# Substitutions in a minibinder against MraZ

The target was the transcriptional regulator MraZ from Bacteroidales.

Target sequence: MASFIGDYTCKADSKCRVVVPASFRRVMVASQQTFFVLRKNVFGKCIDMYPLQEWENMIAGVRARLNLFDPKHAAFFREFCRGTQEVEMDTNGRILLPRKMLDEIGIDKEMVLAAQDSMIQVWDARVYEEVAISGEELGMMAEEIFKN

Starting binder sequence: SAEQEARDILGVLIDLAEDLIKELEEKRRKEGSTPKLELAIASLKSFLKALQKMKRTGDVDVPAVIQFMHAAFEIMKSLQ

Structure prediction before any mutation:
């Protein structure tokens, strides 16, 4: 699948729908996809937005390495998949971002949809500007891992 | 208990990280080294070391380590 490119400021309408940027829609059309899987990113305080096919490919790779009859593997897989929501892009190129997810990352009005190779991240616009300046997400991830 | 489940999940994560490292080392042996591949191997080895430390201390943040595994599988996908 071709990579997403760019970052774009977007606004949600009164029904929490956002128009997917044209550049990102072209990638989806080229891969014949209309669905995304949304998942909260713990480190970045953003929403990770995967094309459904990319999500399914990841899940297949994870499952192939597990024995889901083993309760420990089942527990891991459940946590790996936790907090996902599937959304469909409509004929006008809009997706519904669940209000709960927007609230959890502090998005009220303006957001940035930013490309990350084969996925998109959804950020509050003010937070995104701060992260881009500081590189704070990478620092938080490293700190969390090495703290233990 | 929640504490036991966290330890169980950590054990699975350690096993997975070891398996992924082995897969990437095999890829390196068969196809040769690239800067992207070397970075992926080094990153996974650092992650494994952190997981092993968490196992010793018992202080596991399950959402954080799961988030890192998502990143690890994104790396694996990008190298295919």
């Amino acid at each position: 699948m071709a990579s997403f490119i760019g970052d774009y400021t977007c606004k949600a309408d009164s029904k929490c729908r956002v128009v997917v940027p044209a550049s990102f829609r072209r990638v989806m059309v080229a891969s014949q996809q209309t669905f995304f899987v949304l998942r909260k990113n713990v480190f970045g305080k953003c929403i990770d937005m995967y094309p459904l096919q990319e999500w399914e490919n990841m899940i297949a790779g994870v499952r192939a390495r597990l024995n889901l009859f083993d309760p420990k593997h089942a527990a891991f897989f459940r946590e790996f998949c936790r907090g996902t929501q599937e959304v469909e892009m409509d004929t006008n190129g809009r997706i519904l971002l669940p209000r709960k997810m927007l609230d959890e990352i502090g998005i009220d009005k303006e957001m940035v949809l930013a490309a990350q190779d084969s996925m998109i991240q959804v950020w509050d616009a003010r937070v995104y500007e701060e992260v881009a300046i500081s590189g704070e997400e990478l620092g938080m991830m490293a700190e969390e891992i090495f703290k233990n | 208990s929640a504490e036991q489940e966290a330890r169980d999940i950590l054990g699975v994560l350690i096993d997975l990280a070891e398996d992924l490292i082995k897969e990437l080392e095999e890829k390196r042996r068969k196809e040769g080294s690239t800067p992207k591949l070397e970075l992926a191997i080094a990153s996974l080895k650092s992650f494994l070391k952190a997981l092993q430390k968490m196992k010793r201390t018992g202080d596991v943040d399950v959402p954080a380590v799961i988030q890192f595994m998502h990143a690890a599988f994104e790396i694996m996908k990008s190298l295919q």

All structures, and all judgments of whether binding rose, fell or held steady, were computed rather than measured.

## Asp8 to Phe

Changing binder Asp8 to Phe was expected to reduce affinity sharply. In helix 1, the aspartate had rested against target Lys72, whereas the candidate could not be placed reliably. An aromatic ring may have suited this charged neighbor poorly. The starting sequence remained the working design.

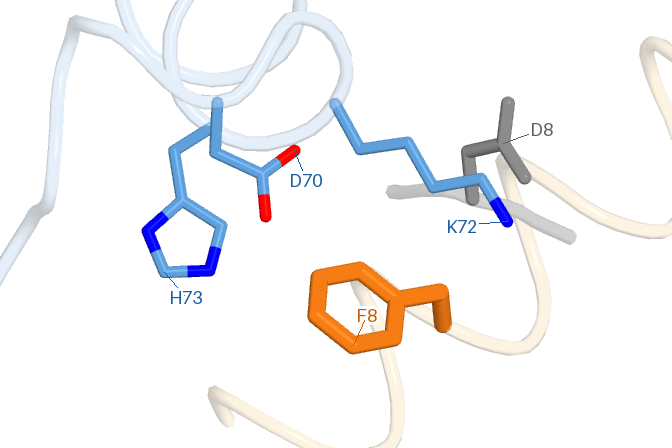
Asp8 to Phe, with the old side chain gray, the new one orange, and target Asp70, Lys72 and His73 blue. Here and below, any dashes link polar atoms that lie close in one sampled model; only those that persist from model to model count as bonds in the text.

## Val12 to Trp, Met54 to Asn and Ala64 to Tyr

Together, Val12 to Trp, Met54 to Asn and Ala64 to Tyr were strongly disfavored by the calculation. Val12 had nestled among target Lys72, His73 and Phe76, Met54 had grazed target Ile145, and Ala64 had met target Phe43. No dependable complex emerged. Crowding by the larger rings was plausible, although no single substitution could be blamed.

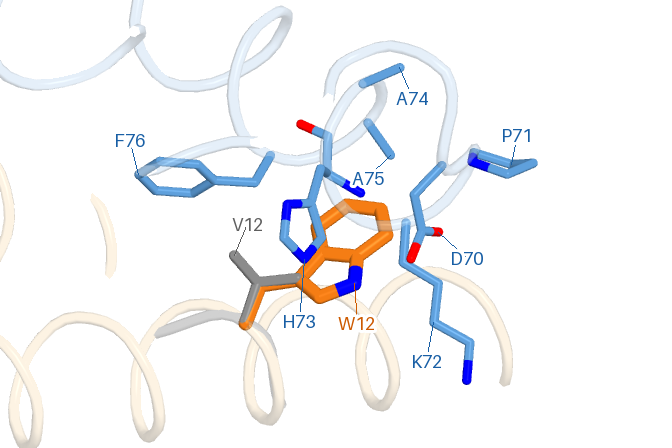
Val12 to Trp, overlaid on the earlier pose near target Lys72, His73 and Phe76.

## Leu16 to Ile, Gln67 to Ile and Ala71 to Gln

Combining Leu16 to Ile, Gln67 to Ile and Ala71 to Gln was predicted to destabilize the complex greatly, leaving its geometry uncertain. Leu16 had contacted target Arg65, Leu66 and Phe76, while Ala71 had only brushed target Met141. Gln67 had hydrogen-bonded to target Arg39 and the Val42 backbone. An isoleucine side chain cannot make these bonds, which may have contributed.

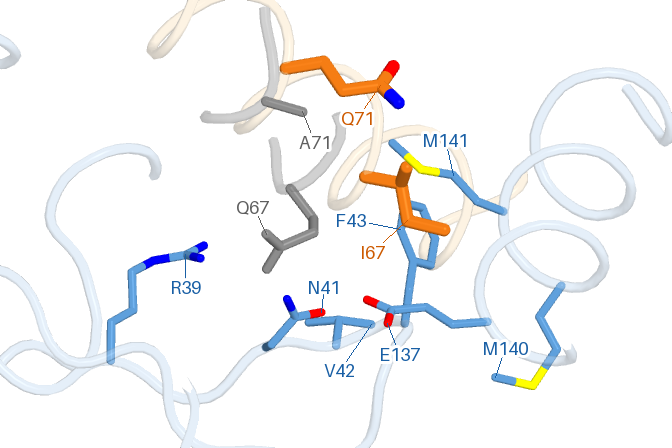
Gln67 to Ile and Ala71 to Gln, overlaid on the earlier pose near target Arg39, Val42 and Met141.

## Ile9 to Arg, Ala50 to Gly and Lys53 to Gly

Ile9 to Arg, Ala50 to Gly and Lys53 to Gly were jointly expected to hurt considerably. Ile9 had lain against target Ala75, Phe76 and Glu79, Ala50 against target Ile145, and Lys53 against target Asn148. The candidate found no convincing placement, perhaps because it put charge on a partly nonpolar patch or because the glycines loosened helix 2.

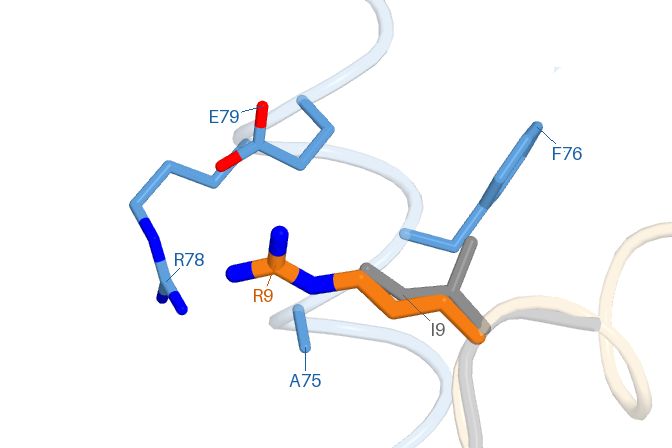
Ile9 to Arg, overlaid on the earlier pose near target Ala75, Phe76, Arg78 and Glu79.

## Leu20 to Met, Phe68 to Tyr and Ala71 to Asn

Together, Leu20 to Met, Phe68 to Tyr and Ala71 to Asn were expected to enhance affinity. Met20 preserved the contact with target Arg65. In helix 3, Tyr68 lay against target Phe43 instead of Met141 and Ile145, and Asn71 brushed the same ring. Binder Met69 also reached target Phe76. Better packing on these aromatics may have explained the gain, though individual contributions were unresolved. This candidate became the working design.

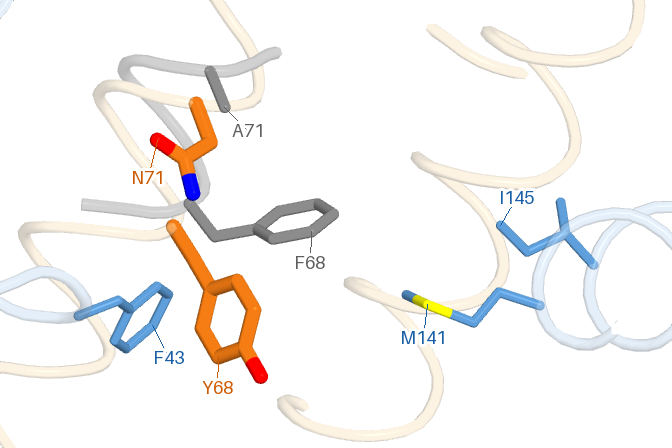
Phe68 to Tyr and Ala71 to Asn, with target Phe43, Met141 and Ile145.

## Leu39 to Arg

Leu39 to Arg left predicted affinity essentially unchanged and was not kept. This helix 2 position exchanged packing against target Ile145 and Phe146 for a salt bridge with target Glu136. Other contacts came and went, suggesting an even trade.

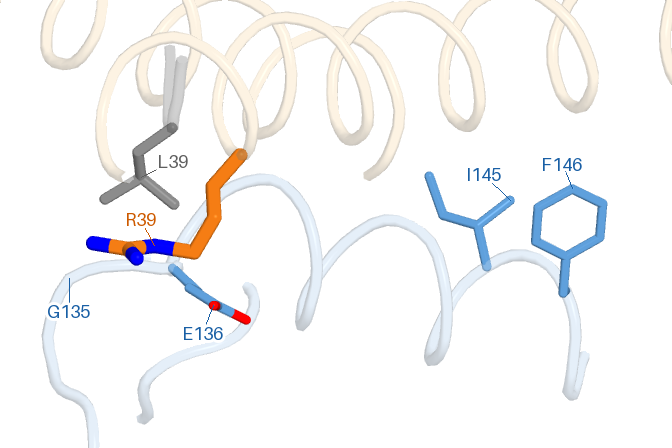
Leu39 to Arg, with target Glu136, Ile145 and Phe146.

## Ile66 to Tyr

The calculation strongly disfavored Ile66 to Tyr. Both side chains contacted target Glu79, but binder Pro63 lost target Val42, and binder His70 lost its hydrogen bond to the target Phe80 backbone. The bulkier ring may have unseated helix 3.

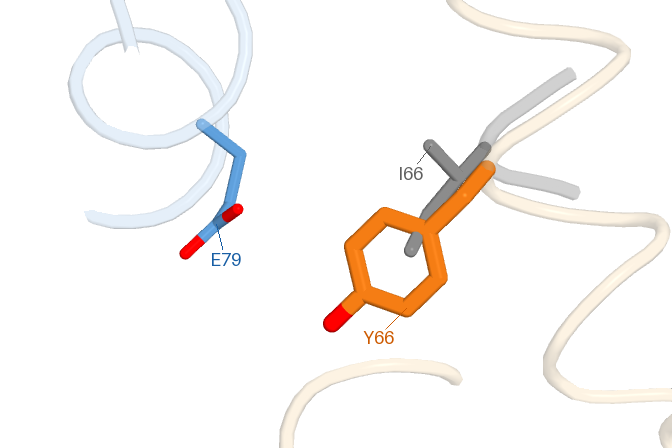
Ile66 to Tyr near target Glu79, with the old binder overlaid on the new pose.

## His70 to Ser

His70 to Ser was expected neither to help nor to hurt. Serine kept the hydrogen bond to target Arg39 and touched target Met58, but gave up target Trp55 and Phe80. Nearby, binder Gln67 lost its own bond to target Arg39. The histidine ring thus appeared dispensable, although it stayed in the working design.

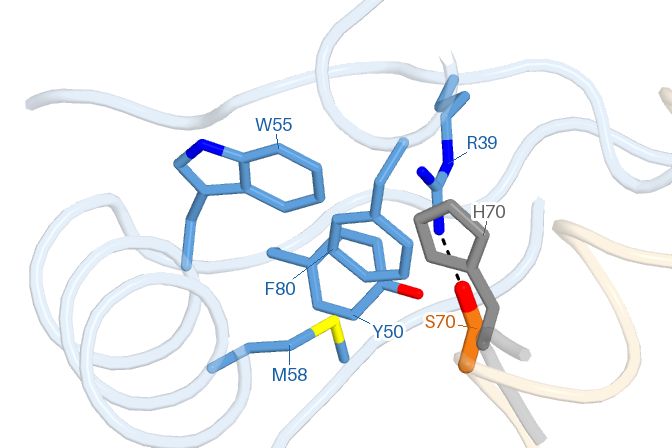
His70 to Ser, with target Arg39, Trp55, Met58 and Phe80.

## Phe73 to Asn

Phe73 to Asn was predicted to destabilize the complex severely. From helix 3, the ring had covered target Met58, Val62, Arg65, Phe76 and Phe80. With asparagine, no reliable binding mode was found, probably because a small polar amide could not fill this largely hydrophobic site.

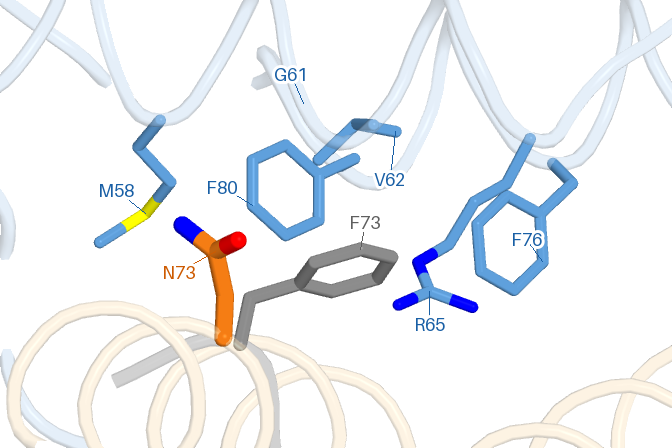
Phe73 to Asn, overlaid on the earlier pose near target Met58, Val62, Phe76 and Phe80.

## Glu38 to Asp

The calculation was indifferent to Glu38 to Asp, which was set aside. The glutamate in helix 2 had no consistent partner. Aspartate touched target Phe146, but binder Leu16 lost target Arg65, possibly offsetting any benefit.

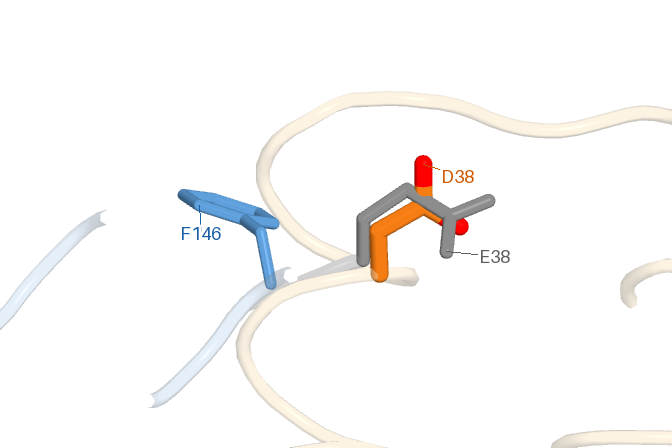
Glu38 to Asp, with target Phe146.

## Glu74 to Arg

Glu74 to Arg was predicted to stabilize the complex. The glutamate in helix 3 had hydrogen-bonded to target Tyr50 and touched target Met58. Arginine kept that bond, traded Met58 for target Met119, and added a salt bridge with target Asp48. Charge complementarity was the likeliest explanation, although contacts also shifted elsewhere. The substitution entered the working design.

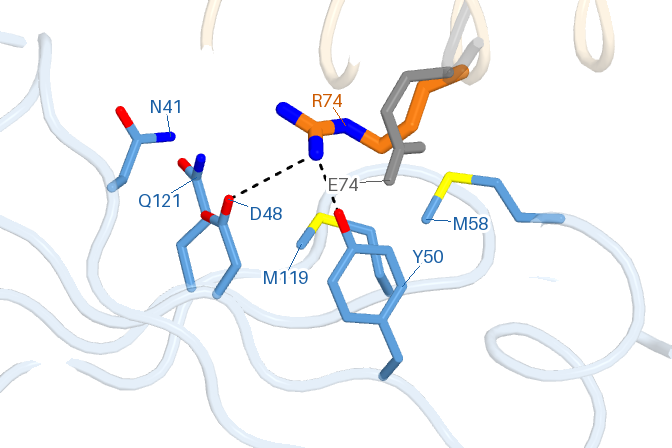
Glu74 to Arg, with target Asp48, Tyr50, Met58 and Met119.

## Asp19 to Gln

With Asp19 to Gln, expected affinity stayed about level. Unlike aspartate, glutamine reached from helix 1 to target Arg65, but this contact apparently added little, and it was not carried forward.

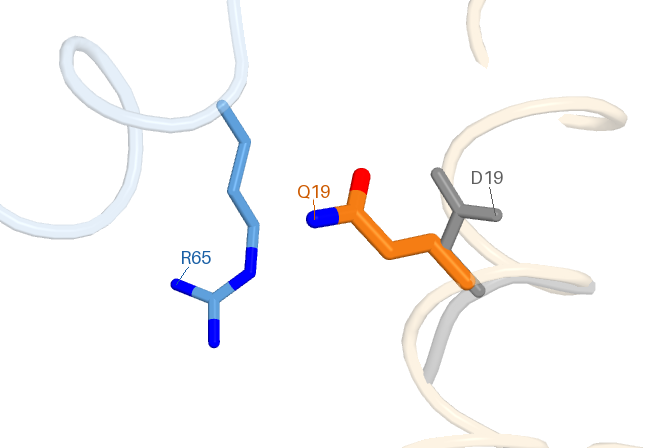
Asp19 to Gln, with target Arg65.

## Leu13 to Ala

The calculation favored Leu13 to Ala. Leucine had pressed against target Phe76, which alanine only skimmed. Binder Met20, Glu38 and Met69 gained contacts with target Arg65, Phe146 and Phe76, respectively, while helix 2 lost those with target Gly139 and Ala142. Removing bulk from helix 1 may have let neighboring side chains settle better. The working design took on this substitution.

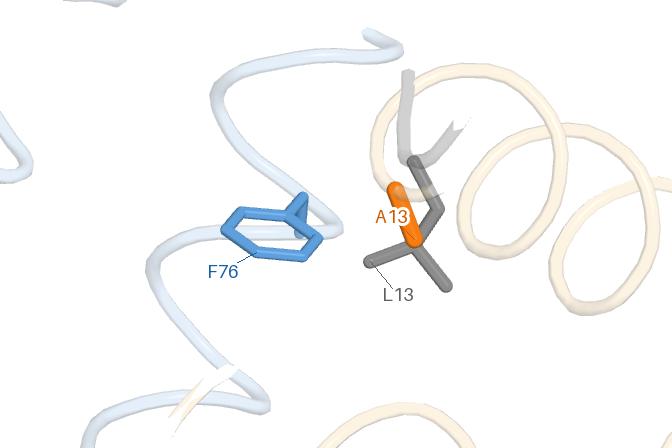
Leu13 to Ala, with target Phe76.

## Phe73 to Leu

Phe73 to Leu was expected to preserve affinity and was not adopted. Leucine held target Met58 and Val62 but no longer reached Arg65 or Phe80. Set beside the asparagine result, this suggested that hydrophobic character mattered more here than aromaticity.

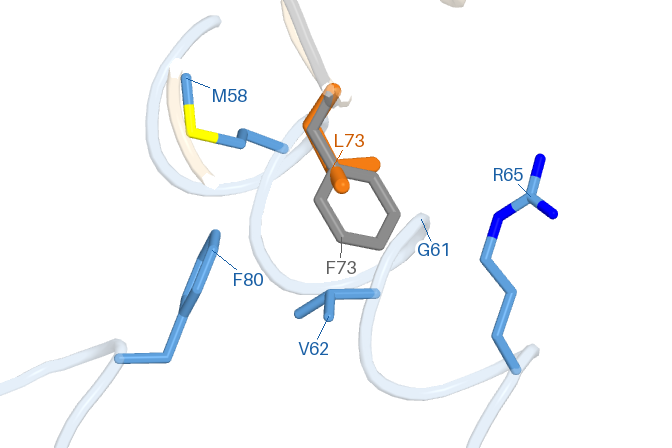
Phe73 to Leu, with target Met58, Val62, Arg65 and Phe80.

## Pro63 to Ile

Predicted stability hardly moved with Pro63 to Ile. Either residue in helix 3 rested on target Val42, so isoleucine seemed to offer nothing new, and proline stayed.

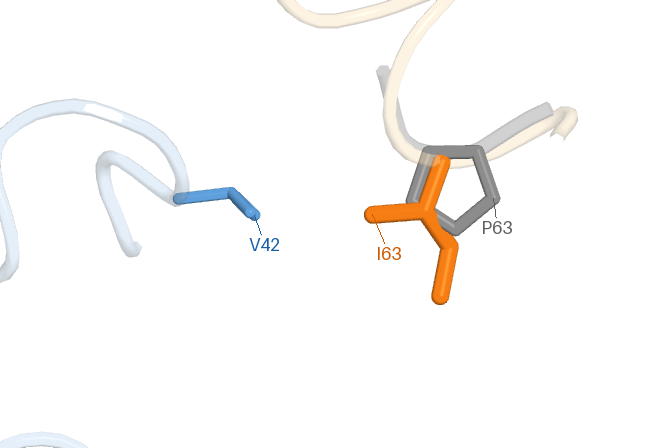
Pro63 to Ile, with target Val42.

## Ala17 to Val, Arg56 to Lys and Pro63 to Lys

Ala17 to Val, Arg56 to Lys and Pro63 to Lys were collectively neutral in the calculation and were not retained. Binder positions 17 and 56 lacked persistent target contacts before and after, while Lys63 still met target Val42, presumably through its aliphatic stem.

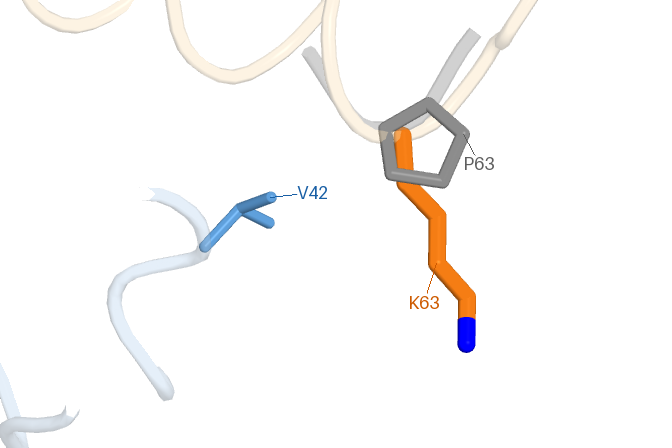
Pro63 to Lys, with target Val42.

## Glu5 to Lys

Glu5 to Lys had little effect on predicted affinity, and glutamate was kept. This helix 1 position lost contact with target Ala75, and its salt bridge with target Arg78 became a pairing of like charges. Relief of repulsion from target Glu79 may have compensated.

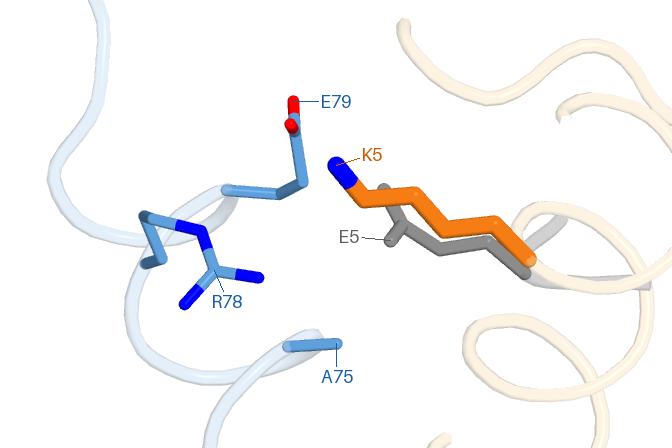
Glu5 to Lys, with target Ala75, Arg78 and Glu79.

## The resulting design

The best design overall carried Leu13 to Ala, Leu20 to Met, Phe68 to Tyr, Ala71 to Asn and Glu74 to Arg. It was predicted to bind far better than the start, with a confidently modelled interface.

Final sequence: SAEQEARDILGVAIDLAEDMIKELEEKRRKEGSTPKLELAIASLKSFLKALQKMKRTGDVDVPAVIQYMHNAFRIMKSLQ

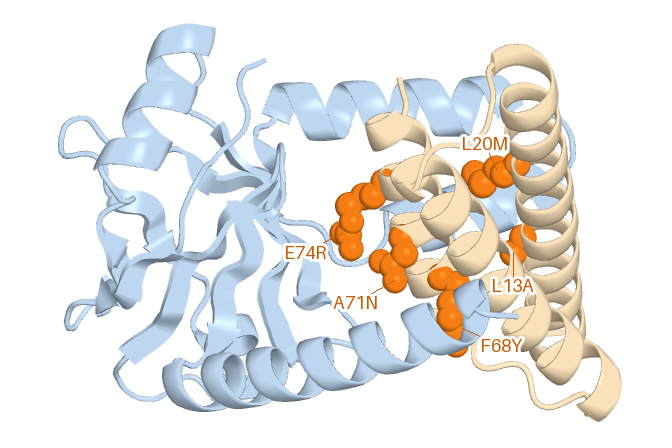
The final complex, with the target pale blue, the binder pale orange and side chains differing from the start as orange spheres.

The predictions favored a binder whose helices 1 and 3 covered the hydrophobic surface around target Met58, Val62, Phe76 and Phe80. Binder Ile9, Val12, Leu16, Ile66 and Met69 supplied nonpolar packing, complemented by a small residue at position 13 and Phe or Leu at 73. Binder Ala64 and Tyr68 met target Phe43, although neither was varied alone.

Among polar contacts, the calculation favored arginine at binder position 74, facing target Asp48 and Tyr50, and the best design kept hydrogen bonds from positions 67 and 70 to target Arg39. Binder positions 5, 19, 38, 39, 63 and 70 tolerated the substitutions tried. The predictions argued against Phe at 8, Tyr at 66 and Asn at 73. Less certainly, since these came only in combinations, they also discouraged large rings at 12 and 64, arginine at 9, isoleucine at 67 and glycines in helix 2.